Student: The target is a MORN repeat-containing protein from Marseilleviridae: MQKYLGTKEKFIFLSCIDTKDYEEEKARMAQQKHETFPEGKRVYFVLPNGDFHGKVSCFWLDGTKSSECIFVDGKKHGLEKTWDNRGQLLSETNWRRGKKHGQEIFWRDSRIKSFGHWKDGKKHGEHVHIFFELAIQKIFYDEGKVLKEIIL

The starting binder is a nanobody, numbered straight along its chain: QVQLVESGGGLVQAGDSLRVSCAGSGFFSNMDFYGWFRQAPGKEREFVASITKRGNTNYADSVRGRFTISRDNAESMMYLQMNSLKPEDTAVYYCAAADLERADTYPGDPGFYWGQGTQVTVSS

Folding the sequences together gives this model.
Amino acid sequence: MQKYLGTKEKFIFLSCIDTKDYEEEKARMAQQKHETFPEGKRVYFVLPNGDFHGKVSCFWLDGTKSSECIFVDGKKHGLEKTWDNRGQLLSETNWRRGKKHGQEIFWRDSRIKSFGHWKDGKKHGEHVHIFFELAIQKIFYDEGKVLKEIIL
Amino acid sequence: QVQLVESGGGLVQAGDSLRVSCAGSGFFSNMDFYGWFRQAPGKEREFVASITKRGNTNYADSVRGRFTISRDNAESMMYLQMNSLKPEDTAVYYCAAADLERADTYPGDPGFYWGQGTQVTVSS
């Protein structure tokens, strides 16, 4: 259960993986599955070898969407979104071949808002955190290493 | 779960000093952000001072040079030393803390916490 709280179909990285014909054939082989948990349910697609391939969607018990992520050959690849049980967007995370890569934006009940960039699973560049709508922290990273912190 | 409790407020005269304290439980000693906020009657809550786990600080312009924020990790405490107090510093003072990792790890944990506040009143 720890692995899949959401998926969205990937668009940015499909052109980097395989030819168009290969990807179309693989998509045809994926089978849709459903799985129910005490806290909700998951709808996903699997290849004949059991790997997730395509959109994985998770839902709260009341049927509203809780997350959505895209898998390619068993690894997250593309945009992942999560929502609270009132339908408000909580996060957007970009993935590449199972590692965070690109922008991440995170909201938490308006008390913590964050955005920053990832490079192959490591924080890179400026990450901004806004605490309690009033206090701003900027942390600058070089591939996971903190270079400096600024408090505003 | 983290709980924050302020103490040390009271009634003082203009020009006096006062130290308010925030005791935290649980993961308080290892959080990303710590701060003091205040709210005067009829006004919105405003930022006073902040300190990060790396020791970097910031202050509102209205208190800079008069107030000092500090932490004692061994005792799980945060302090606000308030010098040269003015009547306009009269407010309820709240400690606050936030941790980004905790919010990601524990779905029922908001990742940010407020204390209940302590009253500071500065007489003319």

Where do they meet?

Tutor: The binder's Phe33 in CDR1, several CDR3 residues, and framework Phe37 and Trp114 gather around a hydrophobic patch formed by the target's Phe131, Phe132, Leu134 and Ala135. CDR2 meets the target's Glu149, Ile151 and Leu152. Every structure and outcome here comes from computer prediction, with nothing measured.

Student: What's the effect of leucine in place of Phe33 and asparagine in place of Phe112?

Tutor: Negative, by prediction. Phe33 rests against the target's Phe131, Phe132 and Ala135, and Phe112 in CDR3 against its Arg111, Ile112 and Phe132. The variant has no reliable docked position. Losing both rings around the target's Phe132 may be the reason, but the swaps can't be separated.

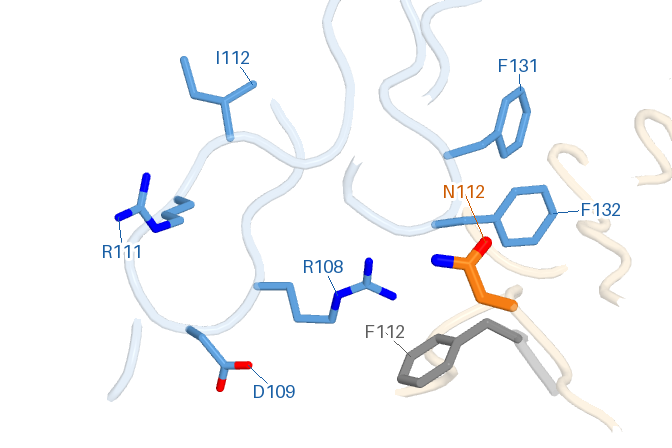
Asparagine (orange) in place of Phe112 (gray), with target residues in blue, including Arg111, Ile112 and Phe132. The close-ups each come from a single predicted structure, whose polar contacts are dashed; the description keeps to bonds found in a majority of the models.

Student: Is the variant with glycine in place of Arg54 a stronger binder?

Tutor: No, it's predicted to be weaker. This CDR2 arginine lies against the target's Glu149 and forms a salt bridge with it. Glycine offers neither reach nor charge, and the modelled complex becomes uncertain.

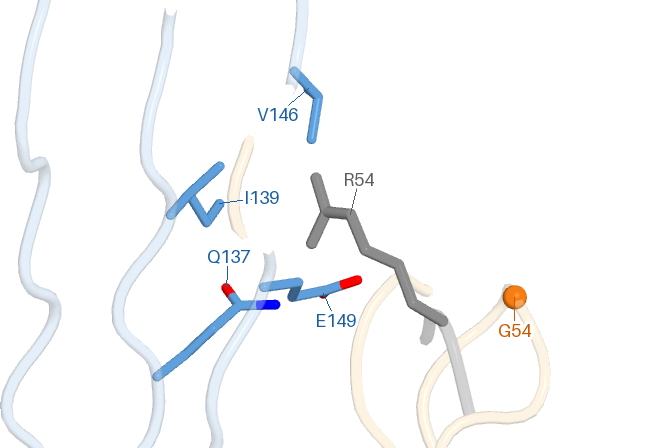
Glycine in place of Arg54, near the target's Ile139, Val146 and Glu149.

Student: Should I expect valine in place of Arg54, with tyrosine in place of Asn56, to leave binding intact or change it?

Tutor: Expect a large change for the worse. Both original residues hold the target's Glu149, Asn56 through a hydrogen bond. No convincing arrangement emerges, perhaps because two contacts with one carboxylate are disturbed together.

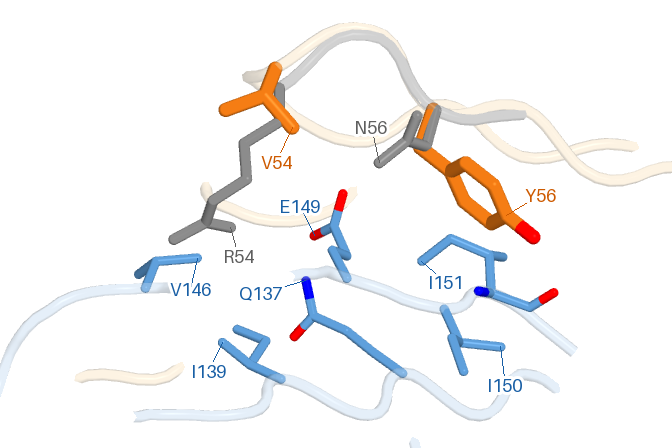
Valine in place of Arg54 and tyrosine in place of Asn56, overlaid on the earlier design's pose near the target's Glu149 and Ile151.

Student: Does tyrosine in place of Phe33, with isoleucine in place of Asn58, improve binding?

Tutor: No, predicted binding is far worse, with no dependable placement. Tyrosine brings a hydroxyl to the hydrophobic patch, while isoleucine puts a branched side chain where CDR2's Asn58 meets the target's Ile151 and Leu152. Either could be responsible.

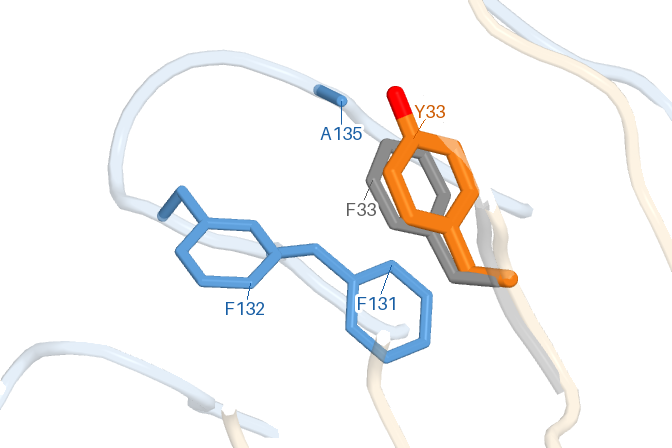
Tyrosine in place of Phe33, overlaid on the earlier design's pose beside the target's Phe131, Phe132 and Ala135.

Student: With just tyrosine in place of Arg54, does the binder hold on more tightly?

Tutor: Seemingly not; its predicted grip loosens and its position is doubtful. Tyrosine is large, but a stiff, uncharged ring may be unable to follow arginine's path along the target's Glu149.

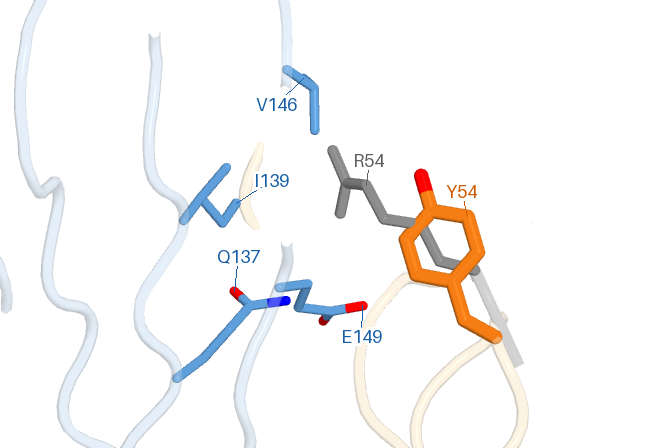
Tyrosine in place of Arg54, near the target's Gln137, Ile139, Val146 and Glu149.

Student: What's the effect of methionine in place of Phe33?

Tutor: Strongly negative in the prediction, which finds no trustworthy fit. Methionine is hydrophobic too, so this lone swap suggests that the target's Phe131, Phe132 and Ala135 suit the particular flat, nonpolar shape of phenylalanine.

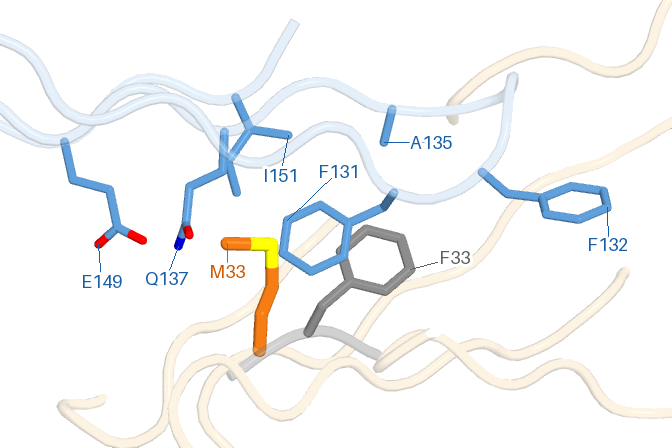
Methionine in place of Phe33, beside the target's Phe131, Phe132 and Ala135.

Student: Does serine in place of Arg54 make a stronger binder?

Tutor: No, a weaker one is predicted, again without a settled pose. Serine can form hydrogen bonds, but is probably too short to replace arginine's contact with the target's Glu149. The starting binder remains the best design so far.

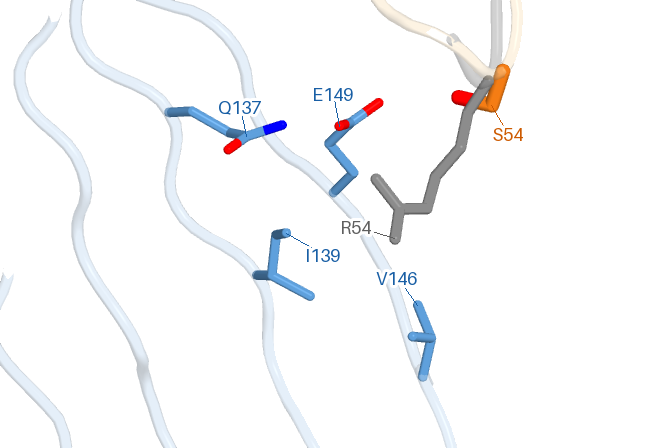
Serine in place of Arg54, overlaid on the earlier design's pose near the target's Val146 and Glu149.

Student: Should I expect glutamine in place of Pro110 to leave binding intact or change it?

Tutor: Expect a change for the better. Pro110 in CDR3 only grazes the target's Arg108, and glutamine makes no lasting contact itself. However, the binder's neighbouring Asp109 gains a salt bridge with Arg108. Removing proline's backbone constraint may let the loop bring those charges together. This becomes the best design so far.

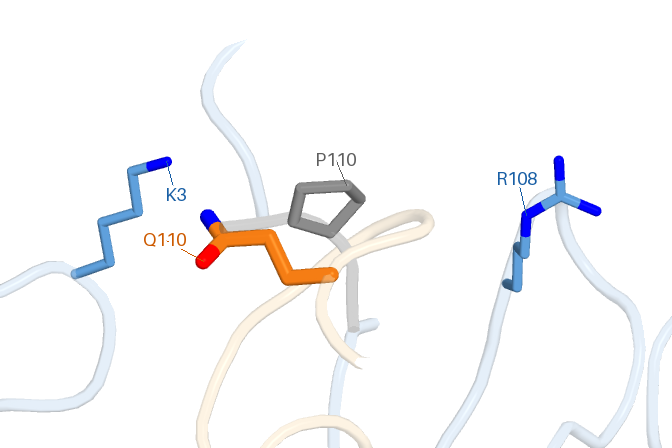
Glutamine in place of Pro110, with the target's Lys3 and Arg108.

Student: Building on that, does tyrosine in place of Ser50, with isoleucine in place of Phe112, improve binding?

Tutor: No, it's predicted to be far worse, and the docking turns unreliable. Ser50 in CDR2 just brushes the target's Ile151, while Phe112 now lies against its Lys113, Phe131 and Phe132. Tyrosine might crowd the interface, or isoleucine might cover less than the ring does.

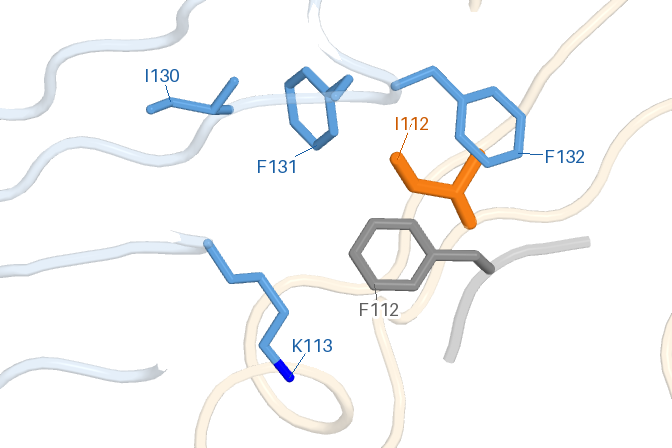
Isoleucine in place of Phe112, near the target's Lys113, Phe131 and Phe132.

Student: With asparagine in place of Leu100 and tyrosine in place of Thr105, does it hold on more tightly?

Tutor: Seemingly yes, and by a large predicted margin. Both sit in CDR3. Asn100 keeps leucine's contacts with the target's His129 and Phe131, and its amide adds a hydrogen bond to the target's Gln137. Thr105 has no stable contact, whereas Tyr105 reaches the target's Phe106 and hydrogen-bonds to its Lys100. The binder's Phe47 loses touch with the target's Ala135. Either swap or both could drive the gain, and both join Gln110 in the best design so far.

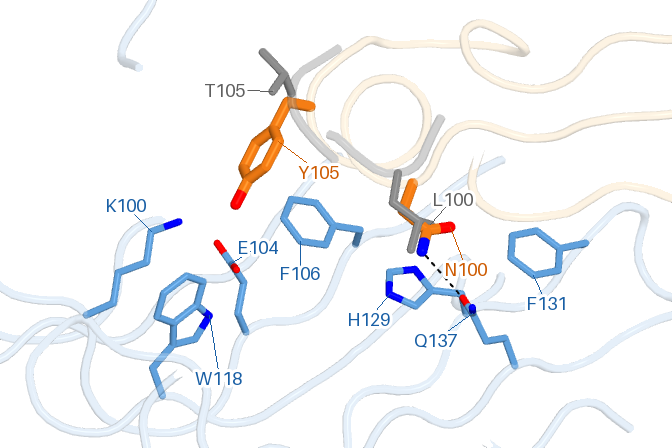
Asparagine in place of Leu100 and tyrosine in place of Thr105, with the target's Lys100, Phe106, His129, Phe131 and Gln137.

Student: What's the effect of tryptophan in place of Asp104?

Tutor: Sharply negative, as computed. This CDR3 aspartate sits against the target's Phe106 and hydrogen-bonds to its Ser114. The variant has no credible pose, suggesting that a bulky ring can't stand in for a compact hydrogen-bond acceptor here.

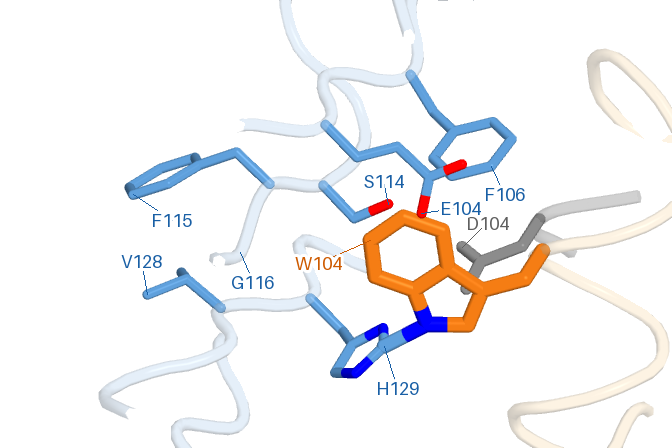
Tryptophan in place of Asp104, near the target's Phe106, Ser114 and His129.

Student: Is the variant with histidine in place of Asn56 a stronger binder?

Tutor: No, it's predicted to bind about as well. Histidine preserves asparagine's hydrogen bond to the target's Glu149, so either donor seems to serve. The best design so far keeps Asn56.

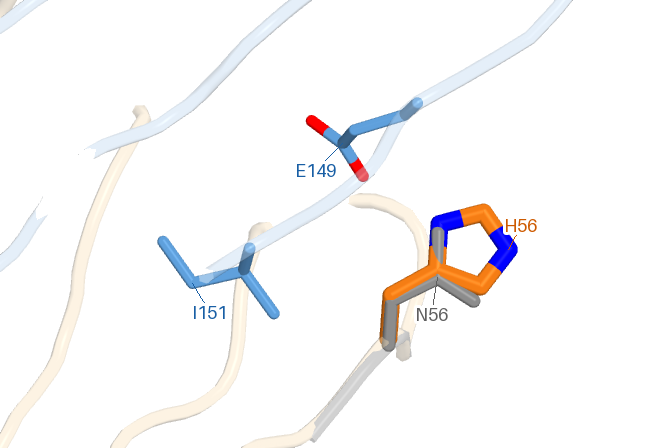
Histidine in place of Asn56, beside the target's Glu149 and Ile151.

Student: Should I expect alanine in place of Asn58, with tryptophan in place of Ala98, to leave binding intact or change it?

Tutor: Expect a change for the worse. Ala58 retains the target's Ile151 but loses its Leu152. In CDR3, Trp98 keeps the target's Phe131 and trades its Phe132 for Ala135. The binder's Phe37 and Ala96 also switch from Phe132 to Phe131, which Trp114 now touches and Phe33 no longer does. Tryptophan's bulk may be rearranging the hydrophobic core, though the alanine swap could contribute too.

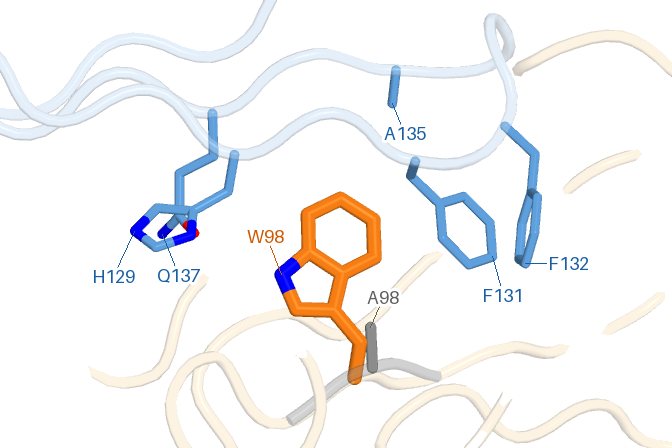
Tryptophan in place of Ala98, beside the target's Phe131, Phe132 and Ala135.

Student: Does methionine in place of Arg54 improve binding?

Tutor: No, the prediction is roughly neutral. The salt bridge goes, but methionine lies against the target's Ile139, Val146 and Glu149, and the binder's Phe47 regains the target's Ala135. Hydrophobic contact apparently compensates. A long, flexible side chain may be what glycine, serine, valine and tyrosine lack, although methionine also has the benefit of the improved CDR3. Arg54 stays.

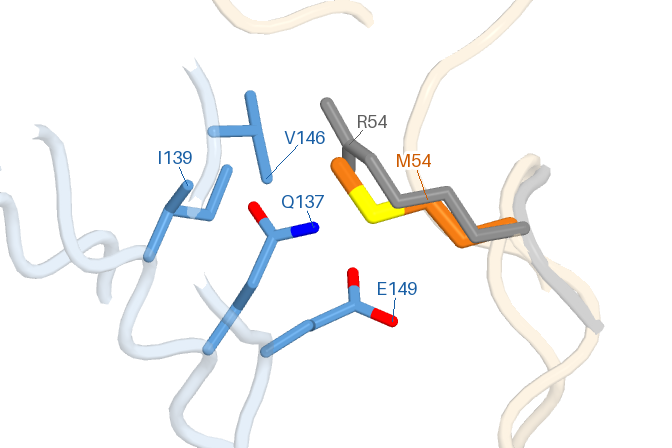
Methionine in place of Arg54, beside the target's Ile139, Val146 and Glu149.

Student: With leucine in place of Tyr106, does the binder hold on more tightly?

Tutor: Seemingly not; its modelled grip stays similar. Either side chain at this CDR3 position only skims the target's Lys113, so there is probably little to gain or lose. Tyr106 stays.

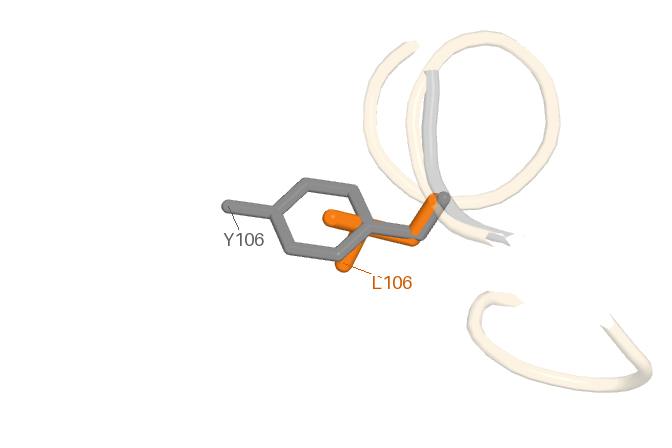
Leucine in place of Tyr106, with no target residue close enough to show.

Student: Which design comes out best overall?

Tutor: The one with Asn100, Tyr105 and Gln110, which has a confidently modelled interface and is predicted to bind far better than the start: QVQLVESGGGLVQAGDSLRVSCAGSGFFSNMDFYGWFRQAPGKEREFVASITKRGNTNYADSVRGRFTISRDNAESMMYLQMNSLKPEDTAVYYCAAADNERADYYPGDQGFYWGQGTQVTVSS

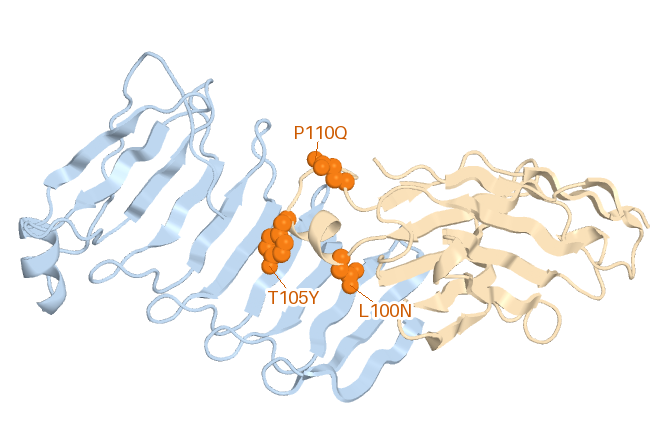
The whole final complex, with the target pale blue, the binder pale orange and the side chains that differ from the start as orange spheres.

Student: So what does this target want from a binder?

Tutor: The predictions favor a hydrophobic cradle for the target's Phe131 and Phe132, built from the binder's Phe33, Phe37, Phe112 and Trp114, with small alanines at 96 and 98. The case is clearest for Phe33, since Phe112 and Ala98 change only in paired swaps.

In CDR2, they favor hydrogen-bond donors at 52 and 56 facing the target's Glu149, a long, flexible arginine or methionine at 54, and keeping Asn58 against the target's Ile151 and Leu152.

In CDR3, they favor Asn100 and Tyr105 together, reaching the target's Gln137, Lys100 and Phe106, and a compact Asp104 for its Ser114. Glutamine is preferred to proline at 110, seemingly freeing Asp109 to pair with the target's Arg108.

They argue against replacing Phe33, putting short or rigid side chains at 54, and adding bulk at 104, and more tentatively against bulk at 50 or 98.